# Minibinder design against a putative FlgJ-like protein from Legionella

Target sequence: MNTGCNSITPHPQLLEVLFACRQRSARVFNDVLGLHDVDHLAIGFVSPQQQLLILSSTPALEFNLFSRHLWRFDQSYSLTWITKQGFAGWQSLYHPACYHELFYYKQLKTHYRRGHSLAVANKHQPLVFSYASHKDTETGDISRDLGKMGYYCAQLLQPLVEPLGF

Starting binder: MRRFRRRGGRVLTLRTVQRMRRNFVAAVPDPEIIREVDERLASGEDPFDVFLDGIEEYIESLR

Predicted complex (target, then binder):
Amino acid sequence: MNTGCNSITPHPQLLEVLFACRQRSARVFNDVLGLHDVDHLAIGFVSPQQQLLILSSTPALEFNLFSRHLWRFDQSYSLTWITKQGFAGWQSLYHPACYHELFYYKQLKTHYRRGHSLAVANKHQPLVFSYASHKDTETGDISRDLGKMGYYCAQLLQPLVEPLGF
Amino acid sequence: MRRFRRRGGRVLTLRTVQRMRRNFVAAVPDPEIIREVDERLASGEDPFDVFLDGIEEYIESLR
């Protein structure tokens, strides 16, 4: 559970940015969507003050998580998991206390059959990439390619979040 | 149509690479870097590697 002084906090404008930047970010996400059956990609940027901003190809997904405070039960937004720079399926990252709610808003409501999160660093900035597919496909030996897709988008989208301190 | 790389459902087509290039040029307005990127793309290198290397080179050039 992501609570208190040792966790990432949403930037005050997180919900606003999800939709305000949708069209500009979609131009970049559209370059990679479809590769490896990926239907959804979101980039989480972590500031030096441990604040989070997200740019997403499906902003309603993250809007539901953050406006309903469900993100606190999603380990993909925990500082501990992000600093380990891991790669994991979404269901393994859902805290049991809110498993069914997270599964509903991230997978059932969206029709995403599979999701994965990848935590990386861009120089000194922690990043979390979130991928999903409408298909129930294997993600075996594709984590490197997913990483390249995420880095590509993050680099091109960085200017959108820099004015906010990211 | 030249195909660069695929895995899974969608083929990375020349049209897709041209869209990536448009986004790249908007972010990296440096004629020498763009020329190098175009040469590497024409040689058949992986577009993700080519564009990521170009972005890194541009960022380094601003230091």
């Amino acid at each position: 559970m992501n609570t208190g002084c040792n966790s990432i906090t949403p930037h005050p404008q997180l919900l606003e940015v999800l939709f305000a930047c949708r069209q500009r970010s979609a131009r970049v996400f559209n370059d990679v969507l479809g590769l490896h059956d990926v239907d959804h990609l979101a980039i989480g940027f972590v500031s030096p003050q441990q604040q989070l901003l997200i740019l997403s190809s499906t902003p309603a997904l993250e809007f539901n998580l953050f406006s309903r405070h469900l993100w606190r039960f999603d380990q993909s937004y925990s500082l501990t998991w992000i600093t380990k720079q891991g790669f994991a399926g979404w269901q393994s990252l859902y805290h049991p206390a809110c498993y069914h709610e997270l599964f509903y808003y991230k997978q059932l409501k969206t029709h995403y059959r599979r999701g994965h999160s990848l935590a990386v660093a861009n120089k000194h900035q922690p990043l979390v990439f979130s991928y999903a597919s409408h298909k129930d496909t294997e993600t075996g030996d594709i984590s490197r390619d997913l990483g390249k897709m995420g880095y590509y988008c993050a680099q091109l989208l960085q200017p959108l979040v820099e004015p906010l301190g990211f | 149509m030249r195909r660069f790389r695929r895995r899974g459902g969608r083929v990375l087509t020349l049209r897709t690479v041209q869209r990536m290039r448009r986004n790249f040029v908007a972010a990296v307005p440096d004629p020498e870097i763009i020329r190098e990127v175009d040469e590497r793309l024409a040689s058949g290198e992986d577009p993700f590697d080519v564009f990521l290397d170009g972005i890194e080179e541009y960022i380094e050039s601003l230091r």

All structures and effects described here come from computational prediction, not measurement, and real binding may differ.

## Variant 1

Serine in place of both Gly8 and Gly9, with aspartate in place of Val11, leaves the complex's predicted stability about the same. Binder position 9 loses its backbone hydrogen bond to target Asp37, Ser8 only grazes target Asp145, and position 11 stays uninvolved. The lost bond may matter little, and the starting design remains the baseline.

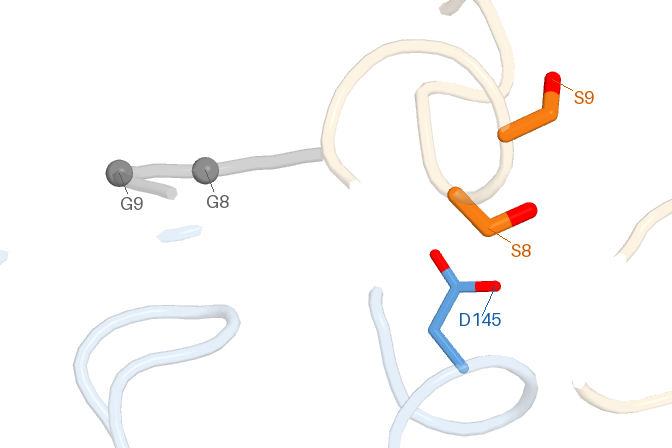
Serine at binder positions 8 and 9 near target Asp145, with the old binder laid onto the new pose (old side chains gray, new ones orange, target residues blue). Only one of the repeated predictions is pictured each time, with dashes for its possible hydrogen bonds; only those that persist from model to model count as bonds in the text.

## Variant 2

Alanine in place of Met20, glutamate in place of Asn23 and threonine in place of Leu52 are predicted to destabilize the complex severely. The binder can no longer be placed reliably. Met20 and Leu52 had rested against target Tyr152 and Tyr151, respectively, and Asn23 had hydrogen-bonded to target Asp31 and the Arg27 backbone. Smaller side chains probably weaken the packing, while glutamate could repel Asp31.

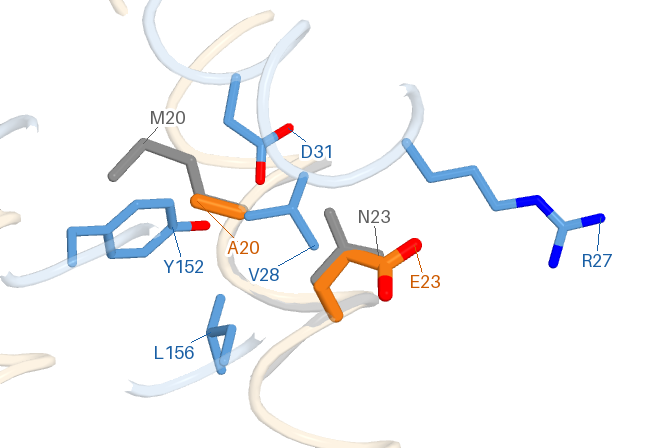
Binder Glu23 and Ala20 laid onto the earlier pose, near target Arg27, Asp31 and Tyr152.

## Variant 3

This variant has lysine in place of Arg10, tyrosine in place of Leu12, glutamate in place of Arg22 and leucine in place of Ala27. It is predicted to stabilize the complex greatly and becomes the baseline.

Lys10 hydrogen-bonds to the target backbone at Asn30 and Leu33, where arginine used Asp31 and Leu33, and lies along Val32, Gly34 and Leu35. Tyr12 keeps leucine's contact with target Leu35, and Glu22 has no steady partner. Leu27, on the binder's first helix, packs against target Gln155 and Leu156, whereas alanine only brushed Leu156. Broader nonpolar contact may help, but no single mutation can be credited.

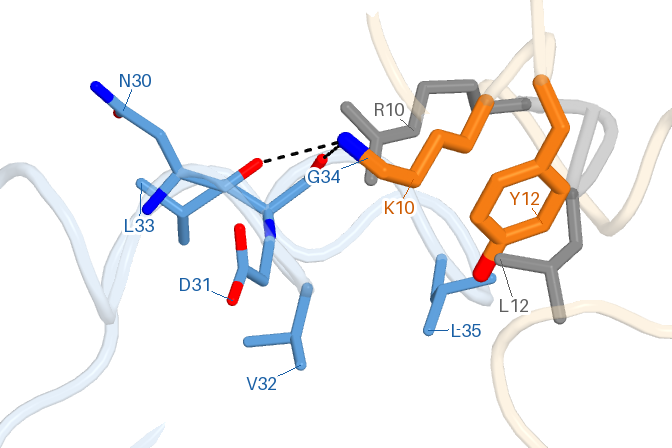
Binder Lys10 and Tyr12 beside target Asn30 through Leu35.

## Variant 4

With leucine in place of Tyr12, alanine in place of Ser43, valine in place of Ile59 and glutamate in place of Arg63, the complex is predicted to be far less stable. Leu12 still meets target Leu35, but binder Lys10 loses target Asn30 and Val32. The other mutated positions had little or no contact, so the tyrosine may be what holds the binder's second strand in position.

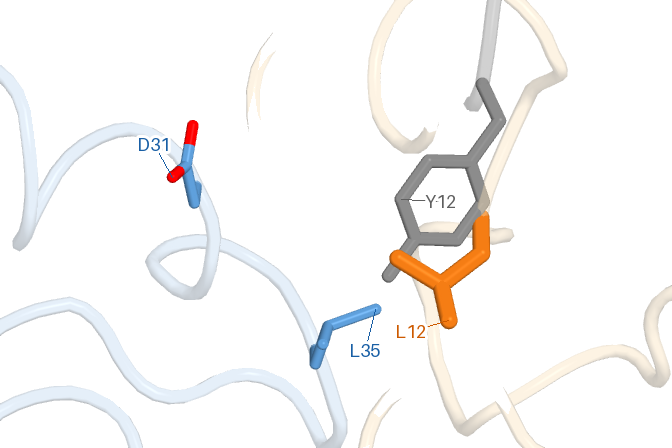
Leucine in place of binder Tyr12, near target Asp31 and Leu35.

## Variant 5

Glutamate in place of Gly9, phenylalanine in place of Leu27, isoleucine in place of Leu52 and valine in place of Ile59 are predicted to destabilize the complex. The binder shifts, and both position 9 and Lys10 lose hydrogen bonds to the target backbone. Phe27 trades target Gln155 for Pro159, while Ile52 keeps leucine's partners. The loosened strand is a plausible cause.

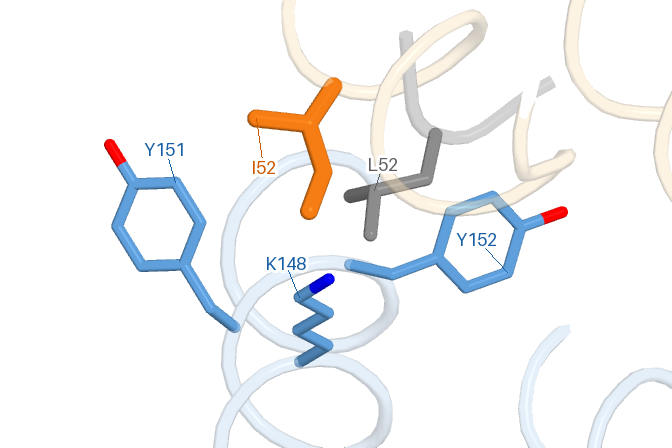
Isoleucine in place of binder Leu52, against target Lys148, Tyr151 and Tyr152.

## Variant 6

Histidine in place of Gly8, glutamate in place of Lys10, aspartate in place of Leu52 and arginine in place of Ile59 bring a large predicted destabilization. No dependable binding mode emerges. Glutamate cannot donate lysine's hydrogen bonds to the target's backbone carbonyls, and aspartate puts a charge where leucine lay against target Tyr151 and Tyr152. Either could be costly.

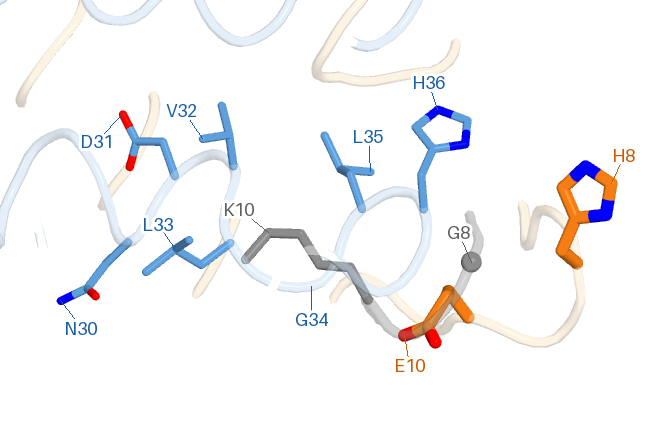
Binder Glu10 and His8 laid onto the earlier pose, beside target Asn30 through His36.

## Variant 7

Here the binder carries asparagine in place of Tyr12, phenylalanine in place of Ile55 and methionine in place of Arg63. Predicted stability falls sharply. The binder moves, Asn12 does not hold target Leu35, and Phe55 keeps target Gln155 and Leu156 but loses Tyr152. Binder Lys10 again loses hydrogen bonds, consistent with a supporting role for Tyr12, although the bulkier residue at 55 could also be responsible.

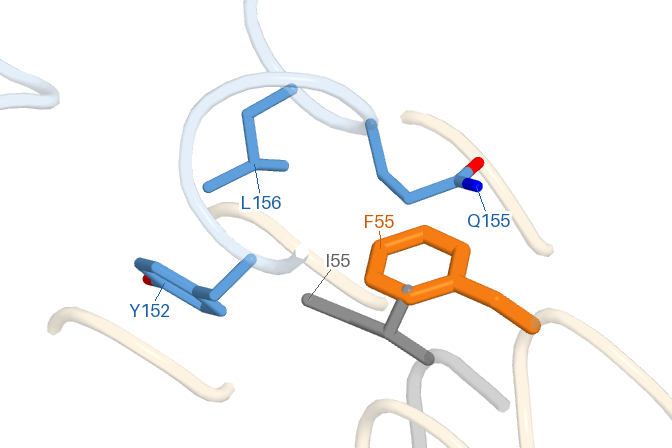
Phenylalanine in place of binder Ile55, near target Tyr152, Gln155 and Leu156.

## Variant 8

Histidine in place of Asn23, aspartate in place of Phe48, valine in place of Phe51 and leucine in place of Ile55 are predicted to destabilize the complex strongly. The binder docks differently. Phe48, on its third helix, had sat among target Val32, Leu35, Lys148, Met149 and Tyr152, whereas Asp48 lies by Leu35 and His36. A carboxylate probably suits that largely nonpolar pocket poorly. His23 also lacks asparagine's hydrogen bonds.

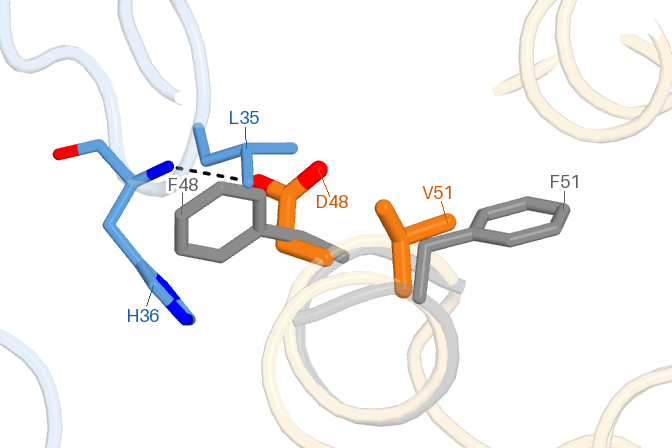
Binder Asp48 and Val51 near target Leu35 and His36, with the old binder laid onto the new pose.

## Variant 9

Glycine in place of Lys10, methionine in place of Phe48 and valine in place of Phe51 make the modelled complex much less stable. Gly10 has no side chain to bond with the target backbone. Met48 retains target Lys148, Met149 and Tyr152 but misses Val32 and Leu35, suggesting that a flexible chain cannot fill the ring's space. Val51's closer contact with Tyr152 does not compensate.

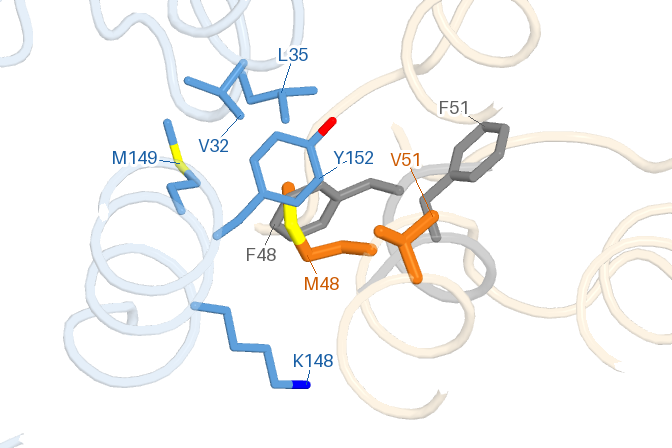
Binder Met48 and Val51 near target Val32, Leu35, Lys148, Met149 and Tyr152.

## Variant 10

Serine in place of Arg7, glutamate in place of Ala26 and glutamate in place of Asp49 are predicted to stabilize the complex, making this the baseline. Glu26 forms a salt bridge with target Arg27, and Glu49 with target Lys148, where the previous baseline had neither. Ser7 eases off target Leu35, while binder Gly8 and Tyr12 gain hydrogen bonds to the target backbone at His36 and Asp31, respectively. Charge pairing and a better-seated strand may both contribute.

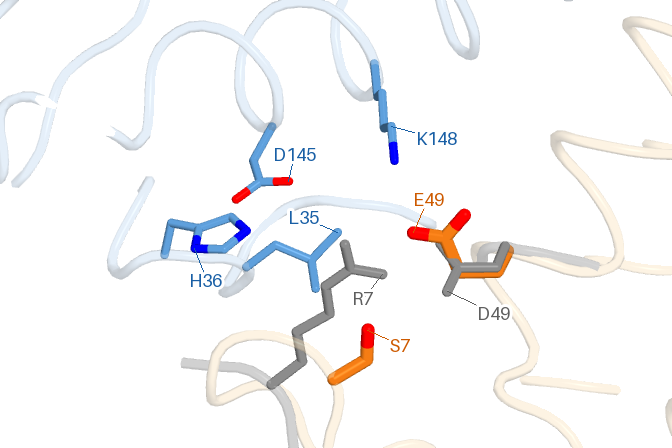
Binder Ser7 and Glu49 with target Leu35, His36, Asp145 and Lys148.

## Variant 11

Leucine in place of both Met20 and Phe48, with histidine in place of Ile59, is predicted to destabilize the complex heavily. Leu48 keeps only target Tyr152 from the pocket, the binder shifts, and its Gly8 and Lys10 lose hydrogen bonds. Leu20 adds contact with Tyr152 and His59 stays peripheral, so an underfilled pocket is the likeliest explanation.

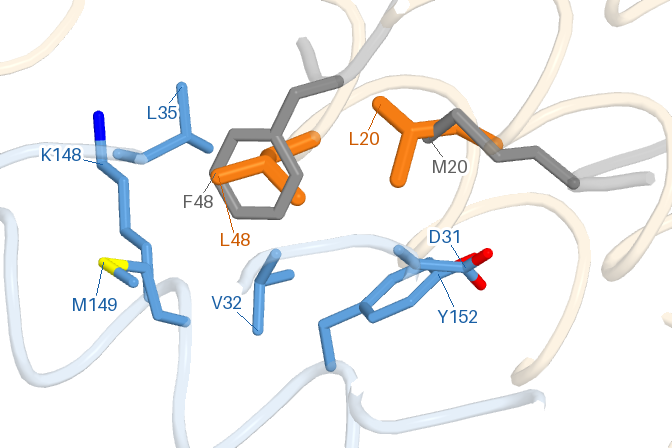
Binder Leu48 and Leu20 near target Asp31, Val32, Leu35, Met149 and Tyr152.

## Variant 12

The mutations are serine in place of Arg6, aspartate in place of Thr16, valine in place of Ile59 and arginine in place of Glu60. The predicted complex is more stable, and all four join the baseline. The contacts do not explain why: Ser6 merely brushes target Leu35, Val59 is as marginal as isoleucine was, and the others have no steady partner. Valine at 59 now seems an unlikely culprit in variants 4 and 5.

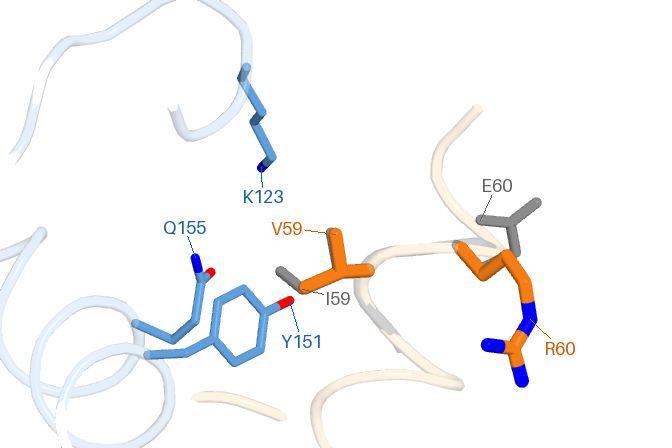
Binder Val59 and Arg60 near target Lys123, Tyr151 and Gln155.

## Variant 13

Tryptophan in place of Met20, valine in place of Phe48, methionine in place of Glu49 and tyrosine in place of Phe51 cause a steep drop in predicted stability. In a shifted pose, Val48 reaches only target Leu35, and Met49 cannot form the salt bridge to target Lys148. Trp20 adds a hydrogen bond to target Asp31, apparently too little to offset those losses.

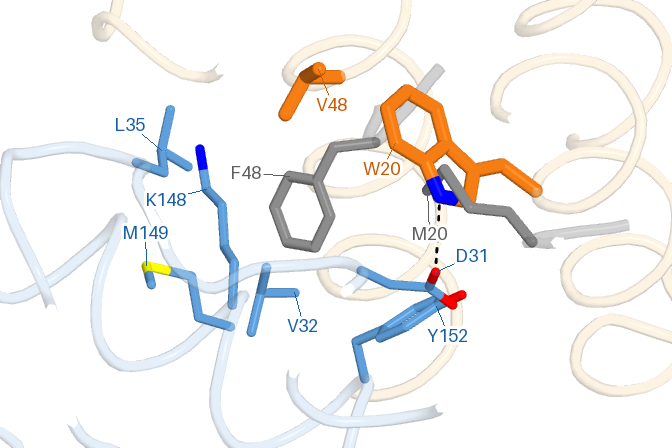
Binder Val48 and Trp20 near target Asp31, Val32, Leu35, Met149 and Tyr152.

## Variant 14

Arginine in place of Lys10, glutamate in place of Gln18, alanine in place of Leu27 and isoleucine in place of Val59 are predicted to be roughly neutral, so the baseline stands. Arg10 reproduces lysine's contacts, while Ala27 gives up the packing against target Gln155 and Leu156. Undoing these two mutations from variant 3 seems to cost little, pointing indirectly to Tyr12 as a source of that earlier gain.

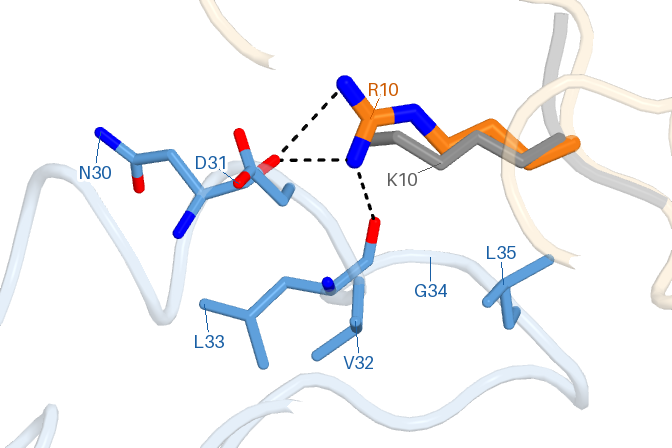
Arginine in place of binder Lys10, beside target Asn30 through Leu35.

## Variant 15

Serine in place of Gly8, tyrosine in place of Asn23, arginine in place of Phe51 and tryptophan in place of Leu52 are predicted to destabilize the complex greatly. Tyr23 lies against target Arg27, Val28, Asp31 and Leu156 without asparagine's hydrogen bonds. Trp52 keeps leucine's partners, but binder Ile55 loses target Gln155 and Leu156. The larger rings may wedge the helices away from the target.

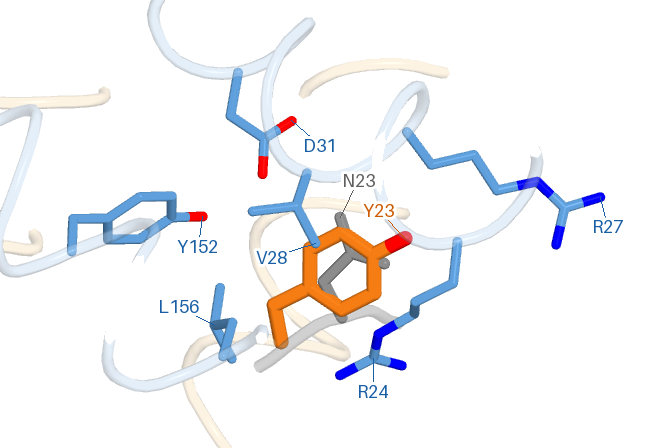
Tyrosine in place of binder Asn23, near target Arg27, Val28, Asp31 and Leu156.

## Variant 16

With histidine in place of Met20, tyrosine in place of Asn23 and valine in place of Ile55, the prediction is a far less stable complex. The binder's position becomes uncertain. Both of these binder positions facing target Asp31, 20 and 23, now carry rigid rings, which may crowd it. Valine also offers less surface to target Tyr152, Gln155 and Leu156.

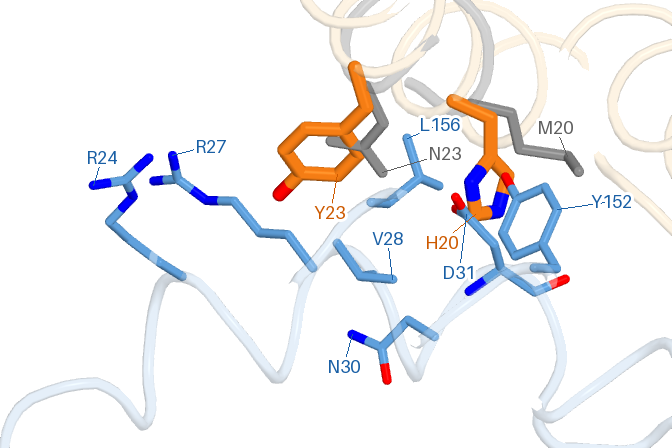
Binder Tyr23 and His20 laid onto the earlier pose, near target Arg27, Asp31 and Tyr152.

## Variant 17

Tryptophan in place of Phe4, arginine in place of Glu36 and alanine in place of Val37 have little predicted effect, and the baseline is unchanged. None of these binder positions touches the target steadily before or after, which probably explains why even a charge reversal is tolerated.

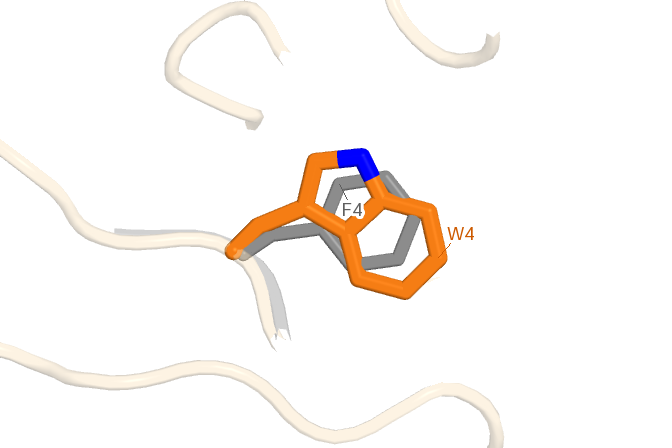
Tryptophan in place of binder Phe4, with no target residue close enough to draw.

## Variant 18

Glutamine in place of both Lys10 and Glu56, with histidine in place of Phe48, is predicted to destabilize the complex severely. No reliable placement is found. Histidine is probably too small and polar for the pocket, and neutral glutamine may grip the target backbone less well than lysine. Binder Glu56 had rested on target Tyr151, so its replacement could matter too.

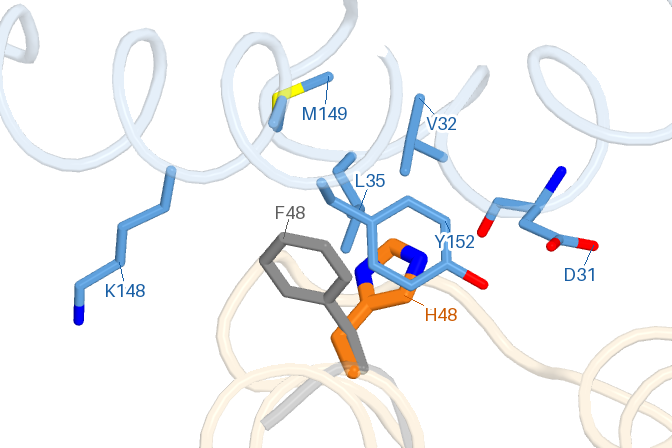
Binder His48 laid onto the earlier pose, among target Val32, Leu35, Lys148, Met149 and Tyr152.

## Variant 19

Lysine in place of Ser6, phenylalanine in place of Lys10, tyrosine in place of Phe48 and leucine in place of Phe51 lead to a large loss of predicted stability. Tyr48 keeps most of the pocket and hydrogen-bonds to the target's Met149 backbone, but both it and binder Glu49 lose target Lys148. Phe10 lies along target Leu33 to Leu35 without lysine's hydrogen bonds. The missing polar contacts may matter more than the ring swap itself.

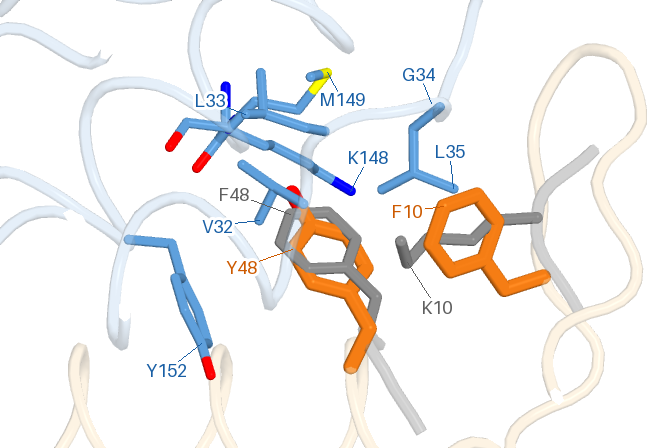
Binder Tyr48 and Phe10 near target Val32 through Leu35, Lys148, Met149 and Tyr152.

## Final design and the target's preferences

The best design overall is variant 12, which combines the mutations of variants 3, 10 and 12. Its interface is confidently modelled, and it is predicted to form a far more stable complex than the starting binder.

Final binder: MRRFRSSGGKVYTLRDVQRMRENFVELVPDPEIIREVDERLASGEDPFEVFLDGIEEYVRSLR

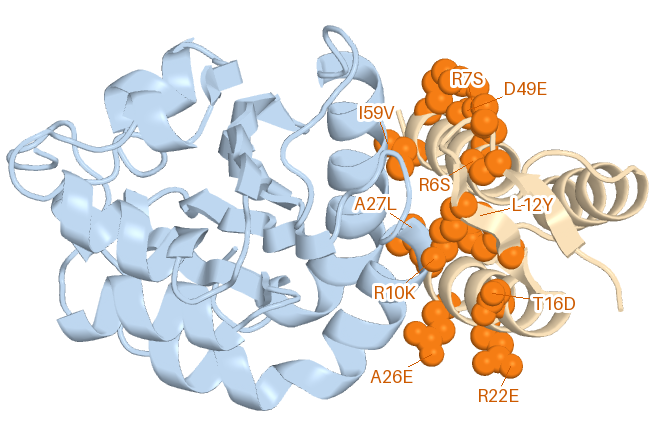
The final complex, with the target pale blue, the binder pale orange and side chains that differ from the start as orange spheres.

The predictions favor phenylalanine at binder position 48, filling the pocket formed by target Val32, Leu35, Lys148, Met149 and Tyr152. Leucine at 52 and isoleucine at 55 extend this packing along the target helix from Lys148 to Leu156, flanked by Glu49 pairing with Lys148 and Glu56 resting on Tyr151. Leucine at 27 adds contact but appears optional.

Along the target's Asn30 to His36 segment, they favor hydrogen bonds to the backbone: from lysine or arginine at binder position 10, tyrosine at 12 and the main chain at 8. Binder Met20 and a compact, neutral Asn23 suit the surface around target Asp31.

The changes to avoid are smaller or polar residues at 48 and 52, acidic or bulky ones at 23, and loss of the positive side chain at 10 or the tyrosine at 12. Every replacement of Phe48 came with a large predicted loss, but mutations were always made in groups, so each of these preferences remains an inference.